Side-chain chemistry at an antibody interface with Gly d 2.02

A surface that interleaves charged and aliphatic side chains poses a problem for a binder, which must cover the nonpolar groups without leaving the neighbouring charges deprived of both water and partners. The mite group 2 allergen Gly d 2.02 presented such a site, formed largely of strands, to a series of antibody Fv variants. All structures and binding effects were model predictions, and experiments might show otherwise.

The target sequence was: GKMKFKDCGKGEVTELDITDCSGDFCVIHRGKPLTLEAKFAANQDTTKATIKVLAKVAGTPIQVPGLETDGCKFVKCPIKKGDPIDFKYTTTVPAILPKVKAEVTAELVGDHGVLACGRFGRQVE

The starting Fv was: VH: EVQLVQSGAEVKKPGASVKVSCKASGYTIYNYATHWVRQAPGQGLEWIGYIFLKLGLRTYRRKFQGRVTMTADTSTSTVYMELSSLRSEDTAVYYCARFADKYDNGVVRDYWGQGTLVTVSS VL: DVQVTQSPSSLSASVGDRVTITCRSSQSENYYDIEGELSWYLHKPGKAPQLLIYEASNRLSGVPDRFSGSGSGTDFTLTISSLQPEDFATYYCQQFDTNSATFGQGTKVEIK

Co-folded model of the target and the binder:
Amino acid sequence: GKMKFKDCGKGEVTELDITDCSGDFCVIHRGKPLTLEAKFAANQDTTKATIKVLAKVAGTPIQVPGLETDGCKFVKCPIKKGDPIDFKYTTTVPAILPKVKAEVTAELVGDHGVLACGRFGRQVE
Amino acid sequence: EVQLVQSGAEVKKPGASVKVSCKASGYTIYNYATHWVRQAPGQGLEWIGYIFLKLGLRTYRRKFQGRVTMTADTSTSTVYMELSSLRSEDTAVYYCARFADKYDNGVVRDYWGQGTLVTVSS
Amino acid sequence: DVQVTQSPSSLSASVGDRVTITCRSSQSENYYDIEGELSWYLHKPGKAPQLLIYEASNRLSGVPDRFSGSGSGTDFTLTISSLQPEDFATYYCQQFDTNSATFGQGTKVEIK
Repeated sequence: GKMKFKDCGKGEVTELDITDCSGDFCVIHRGKPLTLEAKFAANQDTTKATIKVLAKVAGTPIQVPGLETDGCKFVKCPIKKGDPIDFKYTTTVPAILPKVKAEVTAELVGDHGVLACGRFGRQVE
Repeated sequence: EVQLVQSGAEVKKPGASVKVSCKASGYTIYNYATHWVRQAPGQGLEWIGYIFLKLGLRTYRRKFQGRVTMTADTSTSTVYMELSSLRSEDTAVYYCARFADKYDNGVVRDYWGQGTLVTVSS
Repeated sequence: DVQVTQSPSSLSASVGDRVTITCRSSQSENYYDIEGELSWYLHKPGKAPQLLIYEASNRLSGVPDRFSGSGSGTDFTLTISSLQPEDFATYYCQQFDTNSATFGQGTKVEIK
């Protein structure tokens, strides 16, 4: 469902939707599929879109391992400035992850910088 | 009640190794990264790296790669940092720290050890 | 690697003065939300560093309100609105980049 998030770009994202989540905080379940959907207008021409996911756990920023980083598998590249983007990212939550509280920063980066960025809290279970 | 207590000062010769301990009380070291930071005389603060047992992570700044090893013993609640192939420029006060986390229950704050002076001289 | 540059390296000021210290980070291919990862520390000789500001502008509990942080993107500022005798110290900004932290070189504030 729709999530509250903190913008970490320049206001590109208008809506963030995460499977079985709503509000300020999201519980995710290890070994289960998760879909994140973000809607934004492209702020640049770009040939690539790199997915970066950073988790801040107990005060320490950590790059989340094992996630797909090629955003062009989820949107059509190349992208033109002004294109409406409905970015749907589906992954299975790795079963090996420990049960943690984390602040997640998810961003999509193009040839000329951040395309979209959102920050939100979640609990791995 | 959270407290980090470090081992005492050390004097070493160039080429030797030093192992500094950081004993934590008031929390479980498994659940938090322990960071190490040093300050050489007349210099600024320099981050060395961290160990984070719950996530299985040991991360070191590039300049220390190959010379630093961080370990921990959860039964004694103690984190260790070992620096090898010591040089005179490694003379510094070494700190262990738990950085602030805005999701901590209670008051958000950081915690630092008292520092350990390591002197490297011939 | 992210480089973090503070300005000035040192300054002298009188009690009651407004003091401004700036911190600029380099931009890299791994650009993240820098304001969420930027902190300001105070450090006095013989003592451990002391956190003042986290996430660019959030003052820690117990830190006097004369200390404020601001900025976004790559440019950040620590302001002391009315300098007090106990504020003489070296101030550091600290920024996390992917998997690492970097301190600025420090700004020594001396009270005349």

Numbering ran sequentially along each chain. Binder residues are marked VH or VL, and unmarked residues belong to the target. Each design was built on and compared with the template, the best variant up to that point.

The first design combined VH p.Tyr103Asp with VL p.Tyr32Phe and was predicted to be neutral, leaving the starting Fv as the template. In CDR-H3, the tyrosine had packed against and hydrogen-bonded to Glu103, whereas the aspartate found no steady partner. In CDR-L1, the ring exchanged Leu54 and Glu107 for Lys52. New hydrogen bonds to Gly59 and Lys52 elsewhere may have offset the losses.

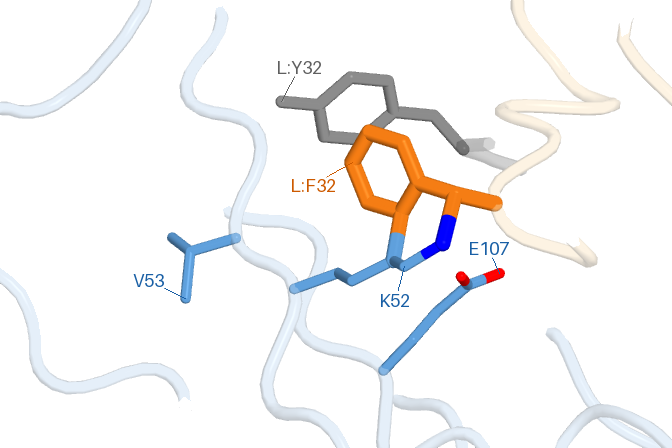
VL p.Tyr32Phe near Lys52, Val53 and Glu107, with the old binder laid onto the new pose (old side chain gray, new orange, target residues blue). Here and below, any dashes link polar atoms that lie close in one sampled model; only those that persist from model to model count as bonds in the text.

With VH p.Leu55Met and VL p.Tyr32Asn, computed binding went down. The CDR-H2 methionine retained Ile62 and Pro98 but lost Val57, while the asparagine gave up Leu54 and Glu107 for a main-chain hydrogen bond with Cys8. The pose shifted, and reduced nonpolar coverage was a plausible cost.

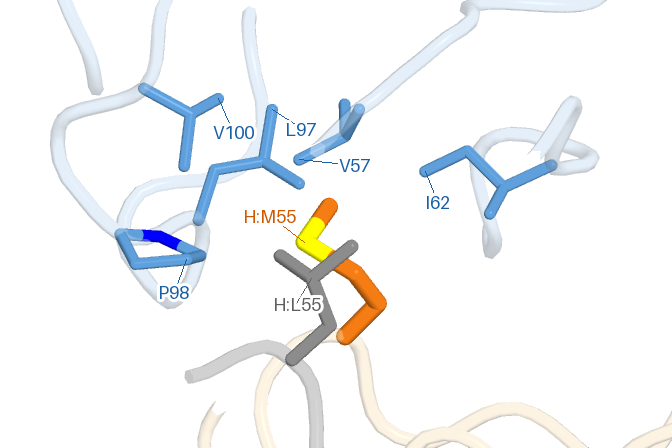
VH p.Leu55Met among Val57, Ile62, Pro98 and Val100.

Pairing VL p.Tyr32Phe with VL p.Glu37Phe gave a predicted gain, and both edits entered the template. VL Phe32 lay against Val109, Gly113 and Val114, its backbone hydrogen-bonded to Glu107. VL Phe37 replaced a salt bridge to Lys56 with packing against Leu54, Lys56 and Pro61. Lysine has a long hydrocarbon stem, so this patch may have suited a ring better than a countercharge.

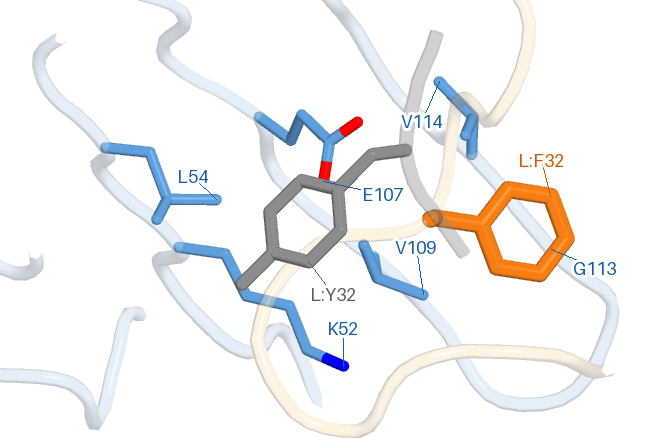
VL p.Tyr32Phe with Leu54, Glu107, Val109 and Val114.

The next design, VL p.Asn30Phe with VL p.Gly36Asp, was expected to hurt. The phenylalanine touched Lys52 and Gln63 but lost the asparagine's hydrogen bond to Gln63. The aspartate kept a backbone bond to Lys56 and added salt bridges to Lys6 and Arg119. However, VL Tyr31 left Leu54, suggesting that a disturbed CDR-L1 outweighed the new ion pairs.

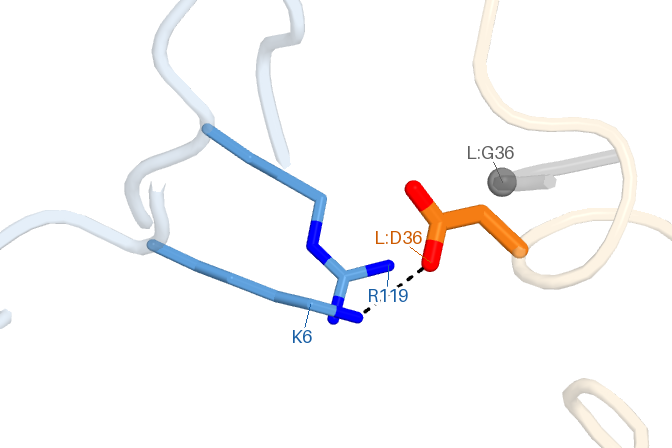
VL p.Gly36Asp beside Lys6 and Arg119.

For VL p.Phe32Val with VL p.Thr98Val, predicted affinity increased slightly, and this design became the template. VL Val32 preserved the backbone bond to Glu107 and contact with Val109 and Val114, packing against Glu107 in place of Gly113. In CDR-L3, VL Val98 met Leu54, Ile62 and Gln63 as threonine had. Exchanging a hydroxyl for a methyl may have suited those mostly aliphatic neighbours.

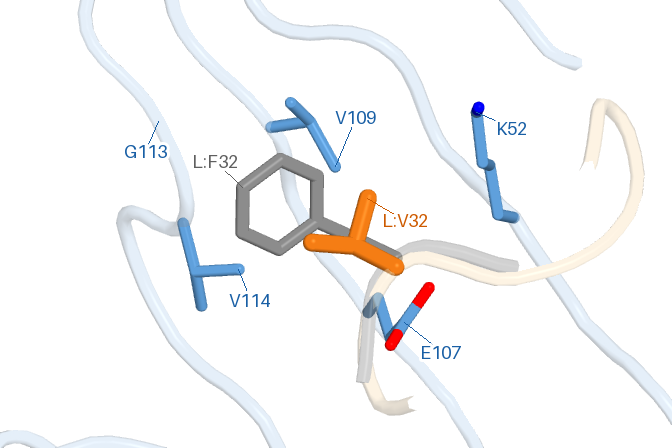
VL p.Phe32Val near Glu107, Val109, Gly113 and Val114.

VH p.Tyr103Asp and VL p.Phe96Met left computed binding about level and were not retained. The aspartate lost the tyrosine's contacts with Phe25 and Glu103, and the CDR-L3 methionine kept Pro61 but not Thr60. A new salt bridge from VH Asp104 to Lys101 possibly compensated.

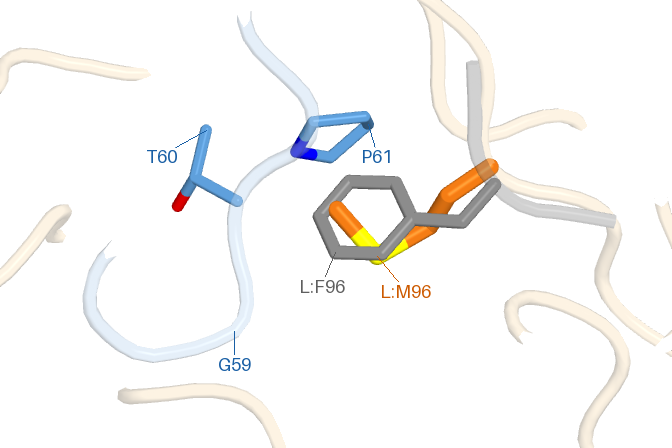
VL p.Phe96Met beside Gly59, Thr60 and Pro61.

A design carrying VL p.Phe96Trp and VL p.Val98Leu was predicted to be neutral, so the template stood. Tryptophan touched Pro61 but lost Thr60, and leucine met the same Leu54, Ile62 and Gln63 as valine. The larger side chains thus reached no new partners.

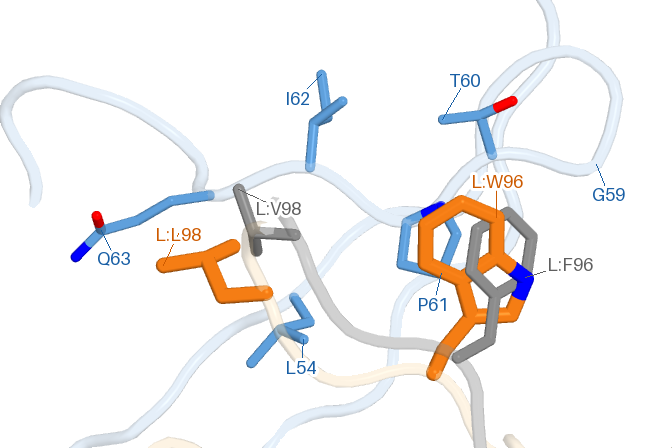
VL p.Val98Leu and VL p.Phe96Trp with Leu54, Thr60, Pro61, Ile62 and Gln63.

VH p.Asp101Tyr together with VL p.Glu29Trp produced a large predicted loss. The CDR-H3 aspartate had rested against Ala58, while the CDR-L1 glutamate only grazed Lys52. Both acids became bulky aromatics, but the complex could not be placed reliably, so no contacts explained the result.

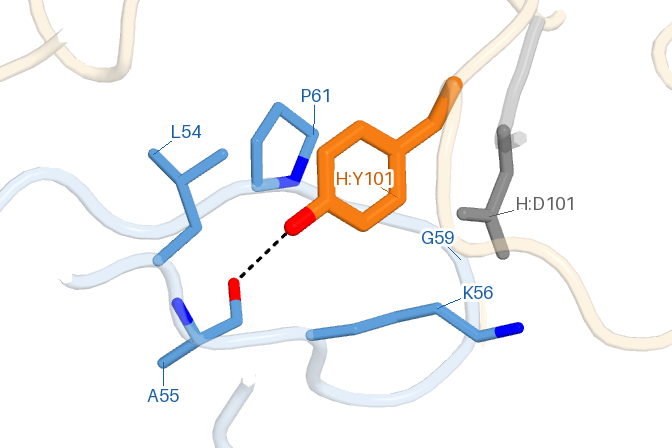
VH p.Asp101Tyr near Leu54, Lys56, Gly59 and Pro61, with the old binder laid onto the new pose.

The combination of VH p.Lys54Leu and VL p.Val32Phe was predicted to be deleterious. In CDR-H2, leucine kept Val100 and added Pro98, but its side chain could not reproduce lysine's hydrogen bond to the Lys99 backbone. The phenylalanine gained Gly113 while losing packing against Glu107 and Val109. Either edit could have been responsible.

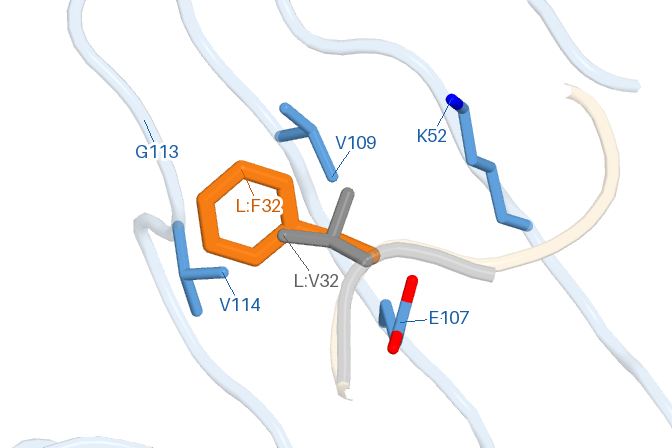
VL p.Val32Phe among Glu107, Val109, Gly113 and Val114.

With VL p.Asn30Tyr and VL p.Asp33Trp, computed binding went up, and both edits were carried forward. The tyrosine packed against Gln63, where asparagine had formed a hydrogen bond. The tryptophan retained the Cys8 contact and the backbone bond to Glu107, and lay against Arg119 instead of forming a salt bridge. An indole can associate with both the stem and the guanidinium of arginine, which may have repaid the lost ion pair.

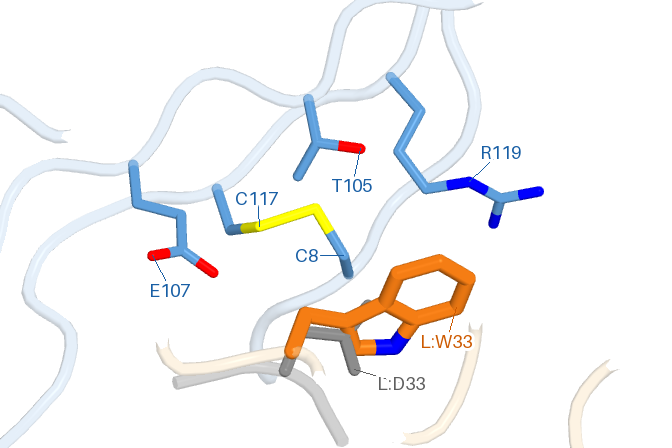
VL p.Asp33Trp with Cys8, Glu107, Cys117 and Arg119.

When VL p.Tyr31Leu accompanied VL p.Trp33Asp, predicted affinity decreased sharply. The leucine reached Lys52, Thr105 and Glu107 as well as the tyrosine's partner Leu54, and the aspartate restored the Arg119 salt bridge. Those contacts apparently could not replace two aromatic rings, although VH Tyr103 also lost its hydrogen bond to Glu103.

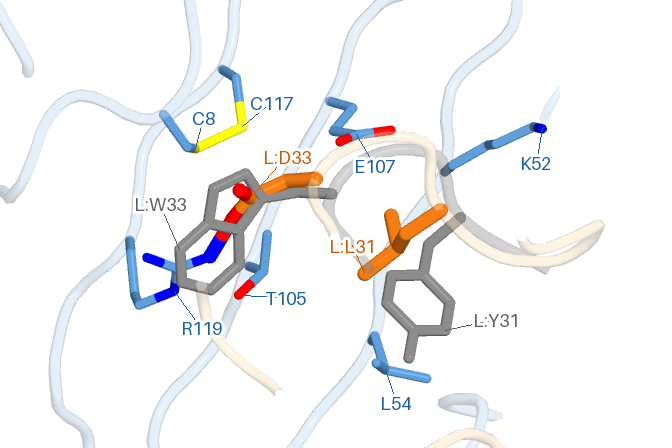
VL p.Trp33Asp and VL p.Tyr31Leu near Cys8, Lys52, Leu54, Glu107 and Arg119.

VL p.Trp33Thr with VL p.Asp97Ile brought a predicted loss. Threonine kept Cys8 and added a hydrogen bond to Glu107, but no longer covered Arg119. Since the CDR-L3 isoleucine, like the aspartate before it, scarcely met the target, the missing indole seemed the likelier cause.

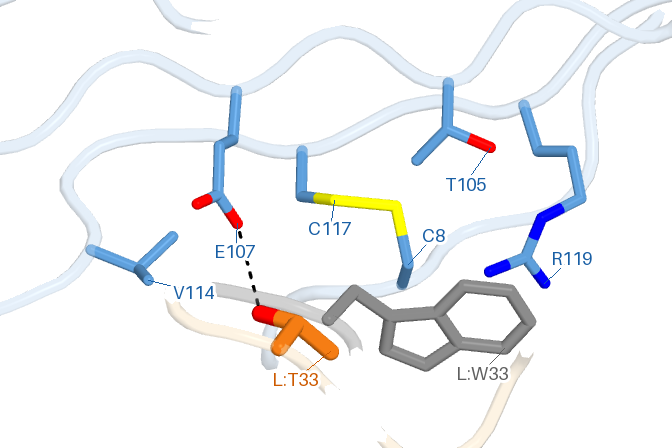
VL p.Trp33Thr beside Cys8, Thr105, Glu107 and Arg119.

The design bearing VL p.Phe37Tyr and VL p.Phe96Glu showed little change in predicted affinity and did not replace the template. Tyrosine preserved the ring's contacts with Leu54, Lys56 and Pro61 and hydrogen-bonded to Thr105. The glutamate kept Pro61, lost Thr60 and paired with Lys56. That lysine meanwhile lost its bonds to VL Gly36 and VL Glu55, suggesting an even exchange of partners.

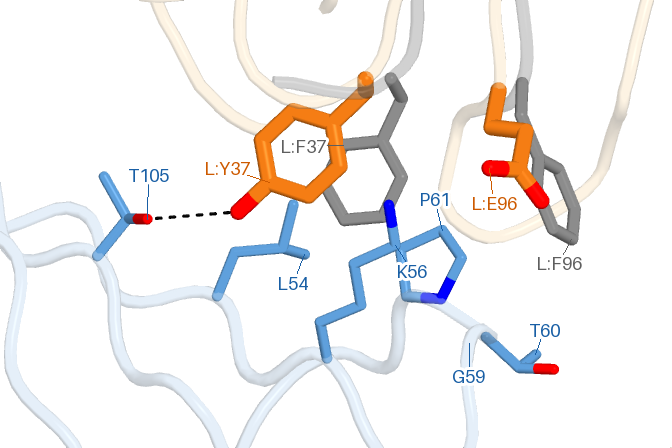
VL p.Phe37Tyr and VL p.Phe96Glu with Leu54, Lys56, Pro61 and Thr105.

VL p.Val32Pro and VL p.Trp33Asp were predicted to be strongly deleterious. Both positions lost their backbone bonds to Glu107, and the proline, which has no amide hydrogen to donate, also lost Val109. The aspartate regained the Arg119 salt bridge, apparently a poor substitute for those bonds and the indole.

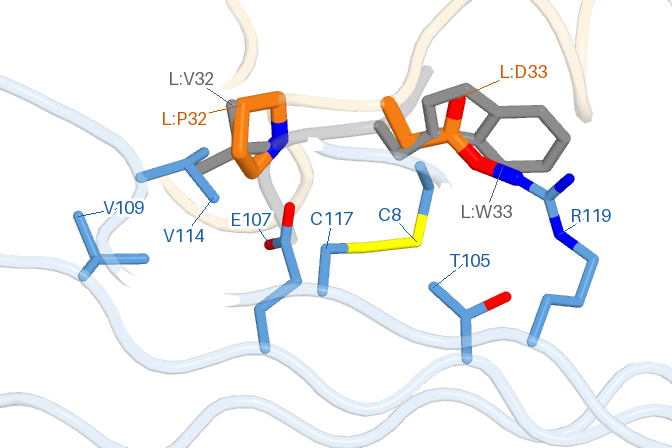
VL p.Trp33Asp and VL p.Val32Pro near Cys8, Glu107, Val109, Val114 and Arg119.

After VL p.Phe37Glu and VL p.Val98Thr, computed binding went down steeply. In a shifted pose, the glutamate formed salt bridges with Lys56 and Arg119, but lost the ring's contact with Pro61 and sat near Glu103. The threonine only brushed its neighbours, including Gln63, against which valine had packed. Charge repulsion and lost packing probably both contributed.

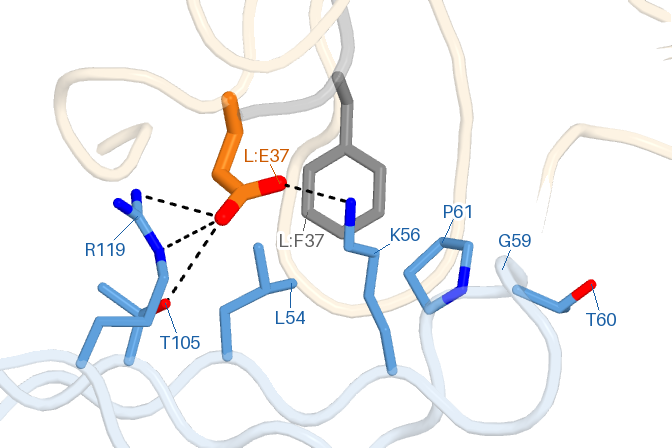
VL p.Phe37Glu among Leu54, Lys56, Pro61, Thr105 and Arg119.

Combining VH p.Lys54Asp with VH p.Leu57Met was expected to hurt greatly. The lysine had engaged Val100 and the Lys99 backbone, whereas the leucine hardly reached Ile62. Aspartate lacks lysine's length and donor group, but without a dependable pose this explanation remained tentative.

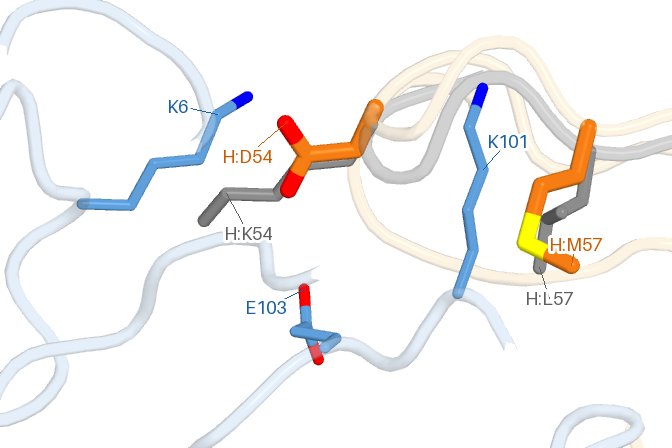
VH p.Lys54Asp and VH p.Leu57Met with Lys6, Lys101 and Glu103, the old binder laid onto the new pose.

The best design overall was the tenth, which showed a large predicted gain over the start and a confidently modelled interface. It differed only in VL, by p.Asn30Tyr, p.Tyr32Val, p.Asp33Trp, p.Glu37Phe and p.Thr98Val.

Its sequence was: VH: EVQLVQSGAEVKKPGASVKVSCKASGYTIYNYATHWVRQAPGQGLEWIGYIFLKLGLRTYRRKFQGRVTMTADTSTSTVYMELSSLRSEDTAVYYCARFADKYDNGVVRDYWGQGTLVTVSS VL: DVQVTQSPSSLSASVGDRVTITCRSSQSEYYVWIEGFLSWYLHKPGKAPQLLIYEASNRLSGVPDRFSGSGSGTDFTLTISSLQPEDFATYYCQQFDVNSATFGQGTKVEIK

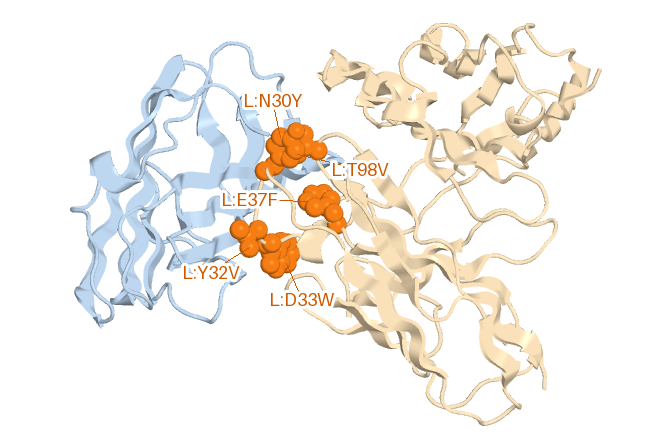
The whole final complex, with the target pale blue, the binder pale orange and side chains that differ from the start as orange spheres.

Because edits came in pairs, preferences at single positions remained inferences. The predictions favored a CDR-L1 that covered the target's basic residues with rings: tryptophan at VL 33 against Cys8 and Arg119, and phenylalanine or tyrosine at VL 37 against Leu54, Lys56 and Pro61. They also favored backbone bonds from VL 32 and VL 33 to Glu107, tyrosines at VL 30 and VL 31 beside Gln63 and Leu54, and, slightly, valines at VL 32 and VL 98. In VH, aromatic residues covered Val57, Ala58 and Thr60 in the best design, and lysine appeared preferable at VH 54 as a donor to the Lys99 backbone. VL 96 and VH 103 tolerated the replacements tried. The predictions argued against acids at VL 33 and VL 37, even when they formed salt bridges, against proline at VL 32, and against placing bulky aromatics at VH 101 and VL 29 together.